Client: My target is a DUF4440 domain-containing protein from Ignavibacteria, or possibly one domain of it: MSPNEIIIKKERTILDRWITGDTFGFIEAAADEITYFDPGLEKRCTGKKEFQNWFSSFNGTFSFPDYELIDPQVQMHGDVGVLTFNFVGFMQDGSKEYWNSTEVYKLMEGEWKLIHSHWSQTKPKR

My starting binder is a nanobody, numbered sequentially rather than by an antibody scheme: DVQLQESGGGLVQAGGSLRLSCAASGSISDFRVMGWWRQAPGKEREFVARIDKDGTTTLADSVKGRFTISIDSAENTLALQMNRLKPEDTAVYYCFAVVDDLYWGQGTQVTVSS

A model of the two together, with the target as the first chain:
């Protein structure tokens, strides 16, 4: 399995848990040095403690039936992989939510760890 | 449009088993995912189990080890095997499927008596 395939599979595993209300997949993947941006955060989240506090705060508070990971691509640079994709969430009420994401992974002690994550919400096309 | 029809609900004693089925109007081999959610009286609908077209399954922590989700391609049905049922499993169980959009079944009542 290529590093690209490993990274994409890891992201899908994290997202499969997230949509059930389990945000701990992200926390477990995070490196100590992680940085994070989210529209719900006014400032950059820095370090695993802040990251854990953010994701723990809404663990178990919502879930949705499915998502689609569109055109995931990994740009490999040594032991760093930059994963980008478009995301569609299928909400319980039948509506869809659209996001873009940049997930930066680094190979650390034989494991791919998340060192930066950025999620931005987009609007549905007409 | 996809139509989903649940069956197999009913009344069962705690510790017992039930098998729910969900029949689909389209070929389930083409679906992105199917699964089950449930809703207890006065509560929000909650995730129970899902299975994608690759056969990867995910179950809620509250049902792991007791429930099994599967697809029967020959009968074009989704199943939920529920073992060691508890009173807190009492709910209406809804089948869902995602193709291009999300579709829900009408629900089937499961009641677990102590």
């Amino acid at each position: 399995m290529s590093p690209n395939e490993i990274i994409i599979k890891k992201e899908r595993t994290i997202l499969d848990r997230w949509i059930t209300g389990d945000t701990f997949g992200f926390i477990e993947a995070a490196a100590d040095e992680i940085t994070y941006f989210d529209p719900g955060l006014e400032k950059r989240c820095t370090g695993k403690k802040e990251f854990q506090n953010w994701f723990s705060s809404f663990n178990g508070t919502f879930s949705f039936p499915d998502y689609e990971l569109i055109d995931p691509q990994v740009q490999m640079h040594g032991d760093v992989g930059v994963l980008t994709f478009n995301f569609v969430g299928f909400m319980q009420d039948g509506s869809k939510e659209y996001w873009n994401s940049t997930e930066v992974y680094k190979l650390m002690e034989g494991e791919w760890k998340l060192i930066h994550s950025h999620w931005s919400q987009t609007k549905p096309k007409r | 449009d996809v139509q989903l029809q649940e069956s197999g609900g009913g009344l069962v004693q705690a510790g017992g088993s039930l098998r729910l089925s969900c029949a689909a109007s389209g070929s389930i081999s083409d679906f992105r995912v199917m699964g089950w959610w449930r809703q207890a009286p006065g509560k929000e609908r909650e995730f129970v189990a899902r299975i994608d077209k690759d056969g990867t399954t995910t179950l809620a922590d509250s049902v792991k080890g007791r429930f099994t989700i599967s697809i029967d391609s020959a009968e074009n049905t989704l199943a939920l095997q529920m073992n060691r049922l508890k009173p807190e499993d009492t709910a209406v169980y809804y089948c869902f499927a995602v193709v291009d959009d999300l579709y829900w079944g009408q629900g089937t009542q499961v009641t677990v008596s102590s």

Where does it sit?

Consultant: On a patch spanning helix, strands and loops. The binder's R32 and R50 form salt bridges with target D66, and R50 also pairs with target D16. Binder W37, F96, L102 and W104 gather around target P65, while binder D100 and D101 meet target K96. Nothing here is measured; every structure and binding effect is a model's prediction.

Client: Is the interaction likely to be reinforced by mutating the binder from V to W at position 98?

Consultant: No, it is predicted to be badly undermined. V98, in CDR3, rests against target D66 and F90, and with tryptophan no reliable pose emerges. The large ring probably lacks room. The starting design remains the incumbent, our best so far.

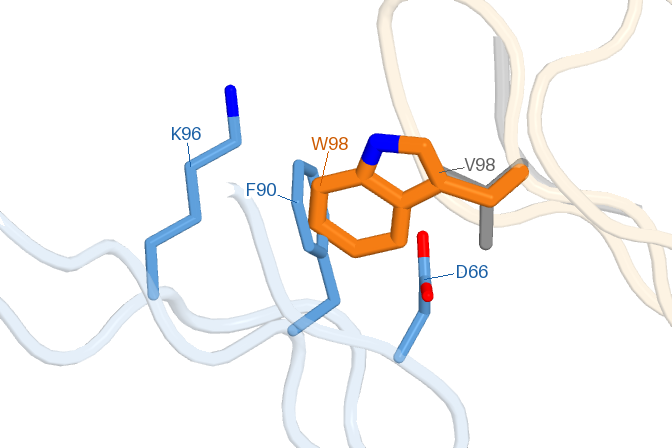
V to W at position 98, overlaid on the earlier pose, with the old side chain gray, the new one orange, and target D66, F90 and K96 blue. Here and below, any dashes link polar atoms that lie close in one sampled model; the text goes by what most predictions agree on, which may be fewer bonds.

Client: What's the binding outcome of V to T at position 98 with D to E at position 101?

Consultant: A predicted improvement, so this candidate becomes the incumbent. T98 keeps valine's packing and adds a hydrogen bond to target D66. E101, also in CDR3, keeps the salt bridge to target K96, and binder W104 gains packing against target Q92. A valine-sized residue with a hydroxyl plausibly suits the neighboring acid, but neither mutation can be credited alone.

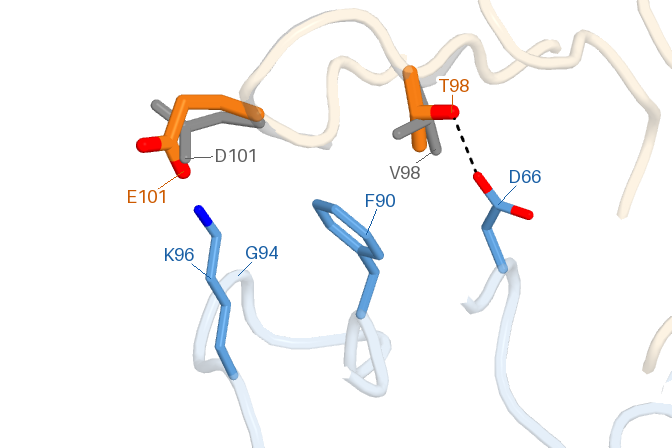
V to T at position 98 and D to E at position 101, with target D66, F90, G94 and K96.

Client: I'm thinking about D to E at position 100. Worth it?

Consultant: Not for binding; no real change is expected. Either CDR3 residue hydrogen-bonds to target K96 through its backbone, so a slightly longer side chain probably adds little. D100 stays.

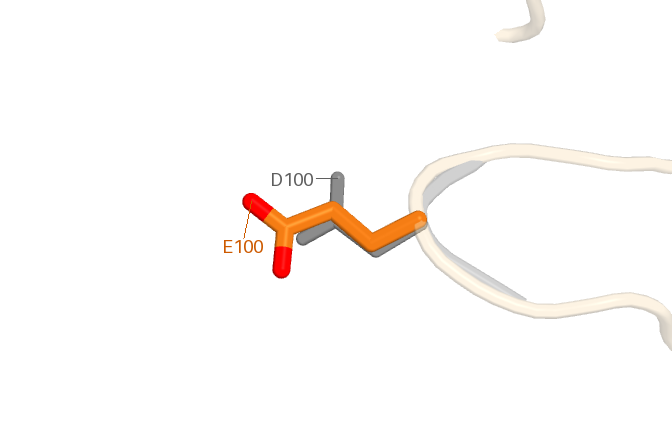
D to E at position 100, with no target residue near enough to draw.

Client: True or false: D to W at position 100 would outperform the incumbent.

Consultant: False, it is predicted to underperform by far, with no dependable placement on the target. D100's backbone contact doesn't explain that. Perhaps the loop tolerates another acid but not a bulky aromatic.

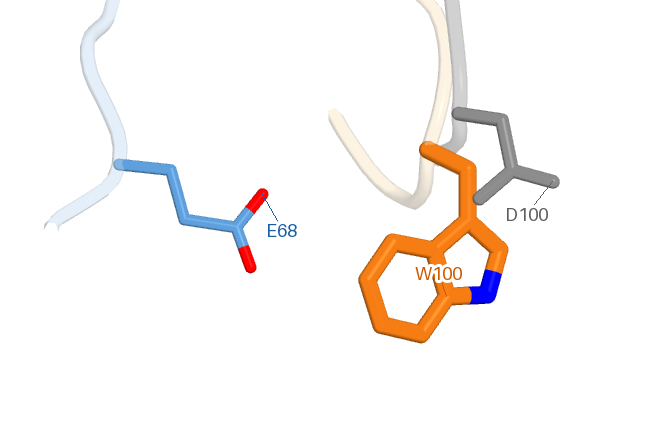
D to W at position 100, with target E68.

Client: Would V to A at position 33 with T to I at position 98 strengthen the grip?

Consultant: No, the modelled grip is much weaker and the pose uncertain. V33, in CDR1, lies against target D66, the hydrogen-bond partner of binder T98. Alanine trims the former, while isoleucine adds bulk and removes the latter's hydroxyl. This candidate can't separate those effects.

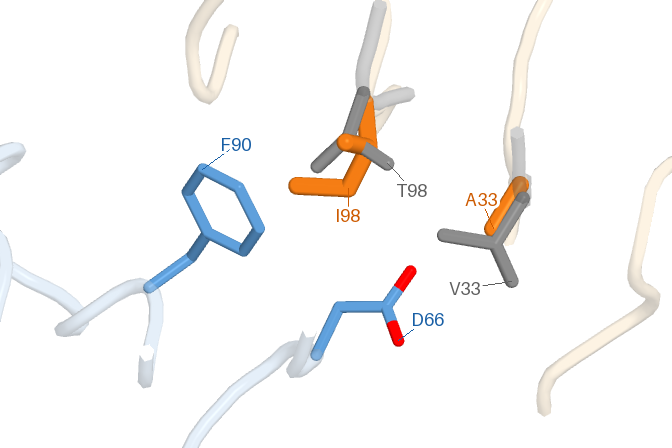
V to A at position 33 and T to I at position 98, with target D66 and F90.

Client: Is the interaction likely to be reinforced by V to L at position 33?

Consultant: No, the prediction has it undermined. Leucine still touches target D66, but binder R50 loses its salt bridge to D66 and trades a hydrogen bond to the target backbone at P65 for one at D16. The extra bulk seems to disturb that arginine.

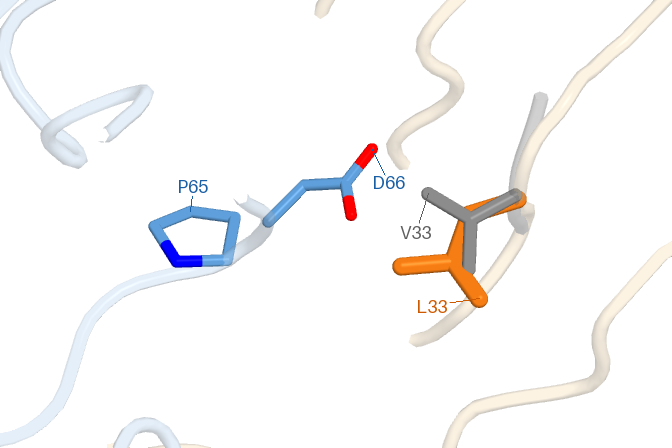
V to L at position 33, with target P65 and D66.

Client: What's the binding outcome of L to F at position 102?

Consultant: A large predicted reduction. L102, in CDR3, nestles against target P65 and Q92, whereas the phenylalanine candidate has no trustworthy pose. A larger, rigid ring may not fit there.

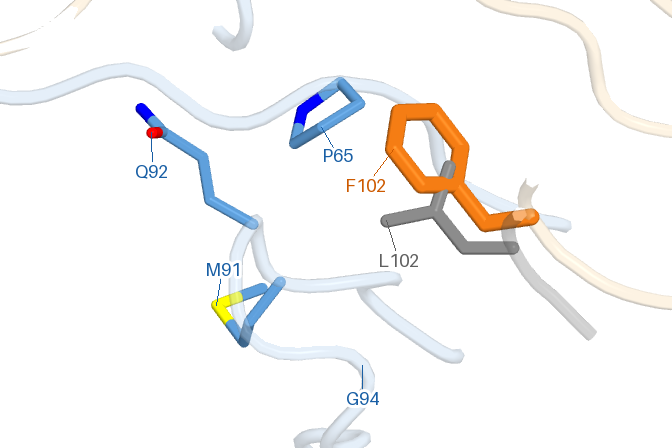
L to F at position 102, with target P65, M91, Q92 and G94.

Client: I'm considering R to F at position 50. Worth it?

Consultant: Probably not; binding is predicted to fall sharply. In the incumbent, this CDR2 arginine pairs with target D16 and D66, leans on I19 and hydrogen-bonds to the P65 backbone. Phenylalanine offers neither charge nor a side-chain hydrogen-bond donor, which may be why no convincing complex emerges.

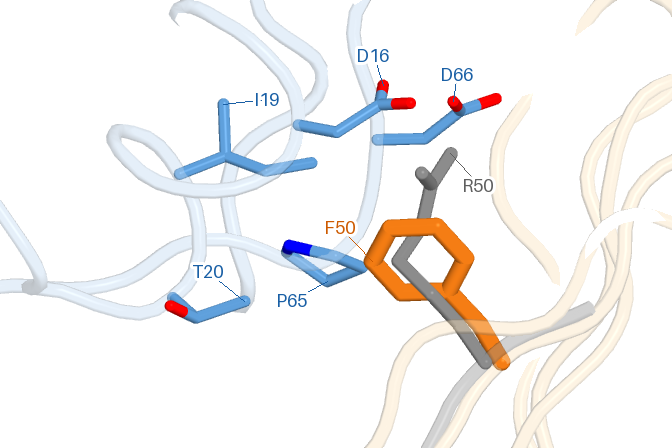
R to F at position 50, with target D16, I19, T20, P65 and D66.

Client: True or false: R to Y at position 50 would outperform the incumbent.

Consultant: False, it is expected to do far worse. The binder adopts a different pose, with tyrosine touching target R17 and D22 and hydrogen-bonding to D22. A hydroxyl apparently cannot replace the positive charge between target D16 and D66.

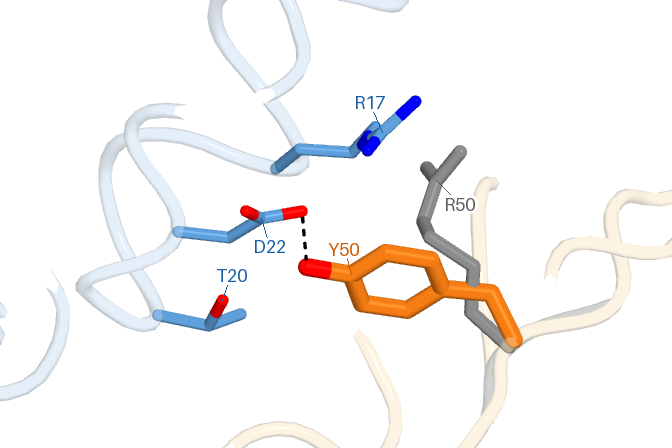
R to Y at position 50, with the earlier binder overlaid on the candidate's pose beside target R17, T20 and D22.

Client: Would R to L at position 50 strengthen the grip?

Consultant: No, the predicted grip weakens greatly, and the binder can't be placed with confidence. Leucine is nonpolar and cannot make arginine's salt bridges. Since aromatic and aliphatic replacements fare alike, the missing charge is the likeliest common cause.

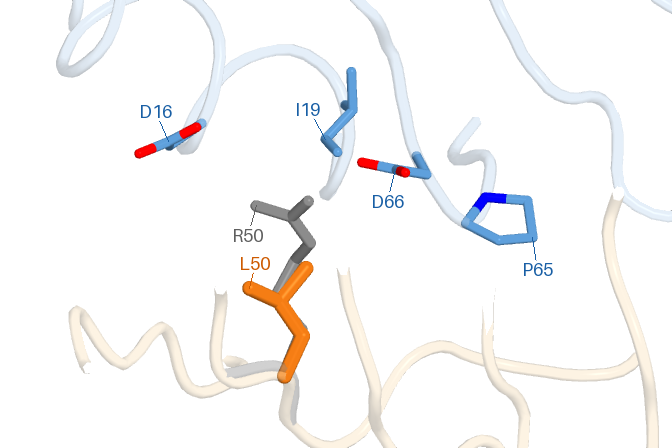
R to L at position 50, overlaid on the earlier pose, with target D16, I19, P65 and D66.

Client: Is the interaction likely to be reinforced by F to M at position 96 with L to I at position 102?

Consultant: No, it is predicted to be undermined. Both CDR3 residues still touch target P65, but residue 102 exchanges target Q92 for F90. Binder R45 also loses target Q92, and the hydrogen bonds from binder R50 to target P65 and binder D100 to target K96 disappear. The new shapes may shift the fit, though either mutation could be responsible.

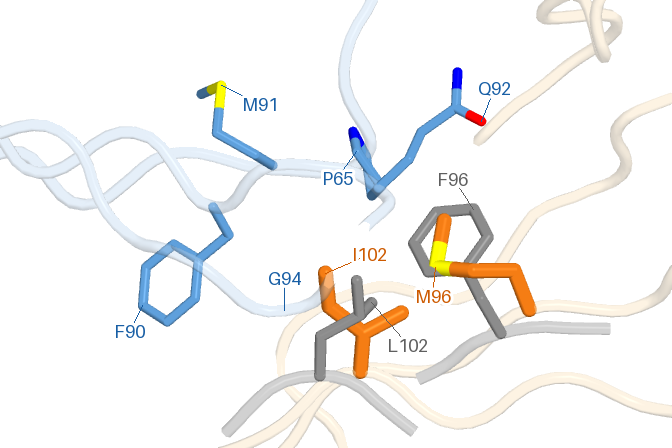
F to M at position 96 and L to I at position 102, with target P65, F90 and Q92.

Client: What's the binding outcome of T to N at position 58?

Consultant: A computed improvement, and N58 joins the incumbent. T58, in CDR2, only grazes target D16 and T20, while asparagine settles against D16. That closer fit to the helix may outweigh the loss of binder R50's hydrogen bond to target P65.

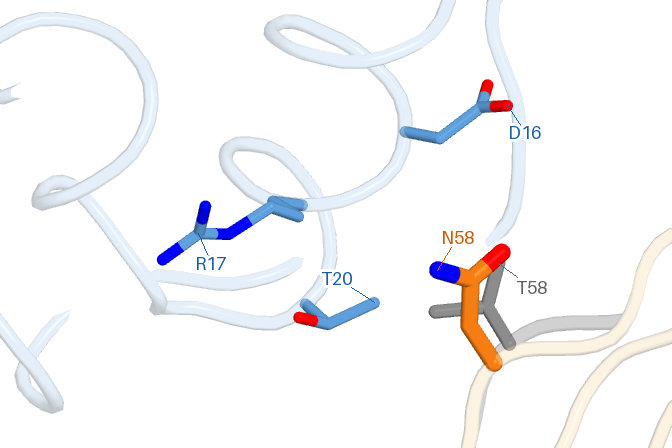
T to N at position 58, with target D16, R17 and T20.

Client: I'm thinking about E to F at position 101. Worth it?

Consultant: Probably not; binding is predicted to fall. The salt bridge with target K96 goes, and phenylalanine merely brushes target F90 and K96. Such light contact seems a poor exchange for a charge pair.

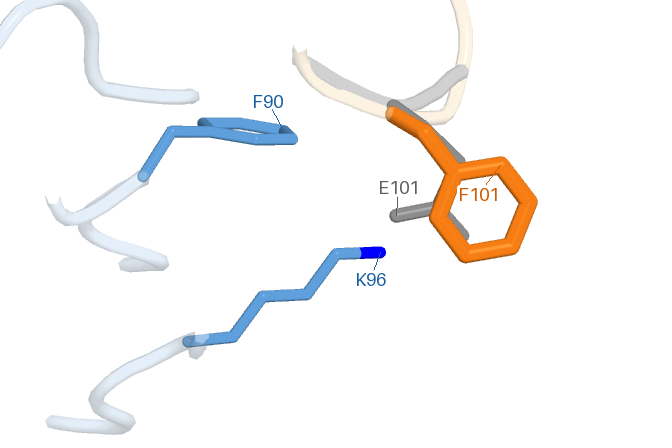
E to F at position 101, with target F90 and K96.

Client: True or false: V to L at position 33 with T to D at position 98 would outperform the incumbent.

Consultant: False, it is predicted to fall far short, without a credible pose. Both incumbent residues contact target D66. Aspartate would put a negative charge where threonine hydrogen-bonds to that acid, and leucine alone is unfavorable in an earlier candidate, so both may contribute.

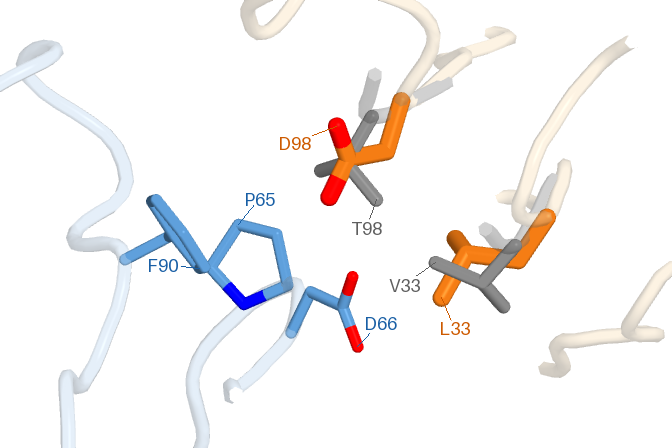
V to L at position 33 and T to D at position 98, with target P65, D66 and F90.

Client: Would F to R at position 96 strengthen the grip?

Consultant: No, a far weaker grip is expected. F96 belongs to the nonpolar cluster around target P65, and with arginine the pose is unresolved. Burying a charge there is probably costly.

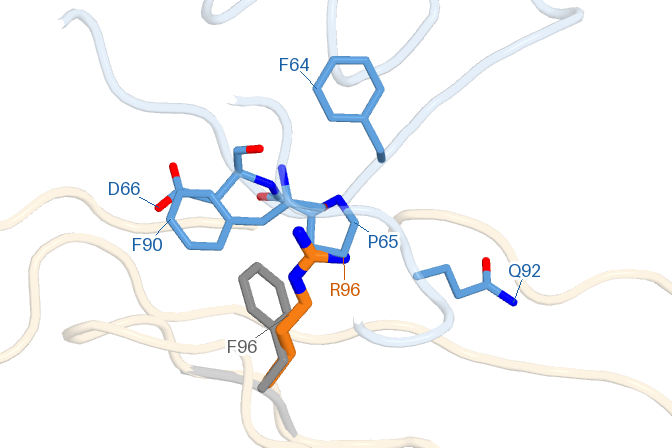
F to R at position 96, overlaid on the earlier pose, with target F64, P65, D66, F90 and Q92.

Client: Is the interaction likely to be reinforced by N to R at position 58?

Consultant: No, the model has it undermined. Arginine reaches beyond target D16 to T20 and R17, but R17 is also positive. Binder R50 regains its hydrogen bond to target P65, yet loses the D16 salt bridge and I19 packing. Repulsion and disturbance of R50 plausibly outweigh the wider contact.

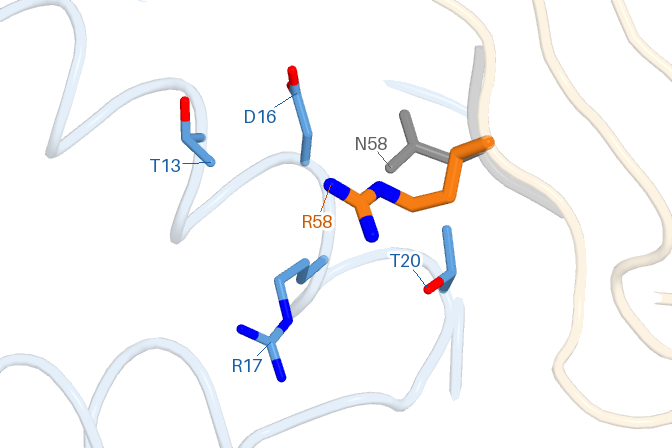
N to R at position 58, with target T13, D16, R17 and T20.

Client: What's the binding outcome of R to K at position 32?

Consultant: A large predicted reduction. R32, in CDR1, pairs with target D66, hydrogen-bonds to the Y67 backbone and lies against E68. Lysine makes only a salt bridge to E68, and binder R45 loses contact with target Q92. The charge is unchanged, so arginine's reach and broad, flat tip probably matter.

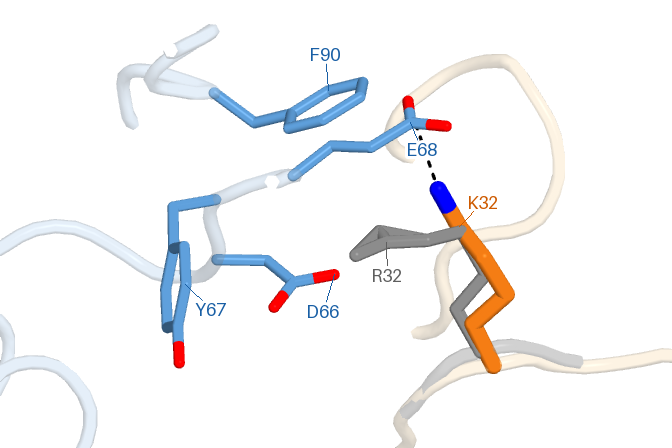
R to K at position 32, with target D66, Y67, E68 and F90.

Client: I'm considering V to A at position 33 by itself. Worth it?

Consultant: Probably, yes. A gain in binding is predicted, and A33 is kept. Alanine hardly reaches target D66, where valine makes contact, but binder R32 gains a salt bridge to target E68 and binder R50 recovers its hydrogen bond to target P65. A smaller neighbor may give the arginines room, consistent with leucine's opposite effect. This also casts suspicion on I98 in the earlier pairing with A33, although that candidate lacks N58.

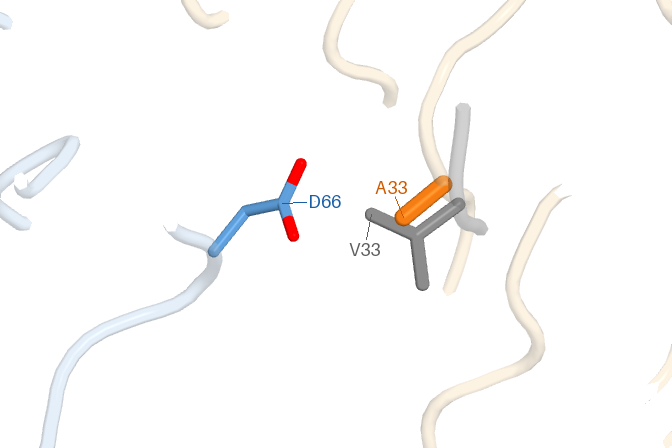
V to A at position 33, with target D66.

Client: Which design comes out best overall?

Consultant: The one carrying A33, N58, T98 and E101. It is predicted to bind far better than the start, with a confidently modelled interface.

Its sequence is: DVQLQESGGGLVQAGGSLRLSCAASGSISDFRAMGWWRQAPGKEREFVARIDKDGTTNLADSVKGRFTISIDSAENTLALQMNRLKPEDTAVYYCFATVDELYWGQGTQVTVSS

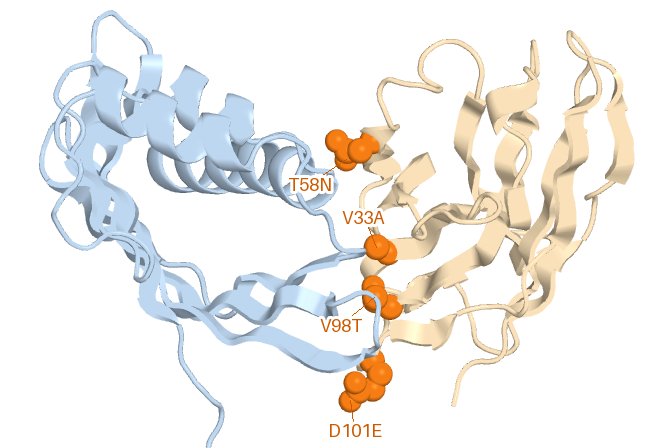
The whole final complex, with the target pale blue, the binder pale orange and side chains that differ from the start as orange spheres.

Client: So what does this target want from a binder?

Consultant: The predictions favor arginines facing its acids: in the final design, binder R50 pairs with target D16 and D66, and binder R32 with target E68. Nearby on the binder, they favor a small residue at 33, asparagine at 58 and a compact side chain at 98, where threonine can hydrogen-bond to target D66.

They also favor nonpolar packing around target P65 and Q92, supplied by F96 and L102 with framework W37 and W104, though those tryptophans are never varied. An acid at binder position 101 suits target K96, and either acid serves at 100.

On the binder, they argue against extra bulk at 33, large rings at 98, 100 or 102, uncharged replacements at 50 or 101, lysine at 32, and arginine at 58 or 96.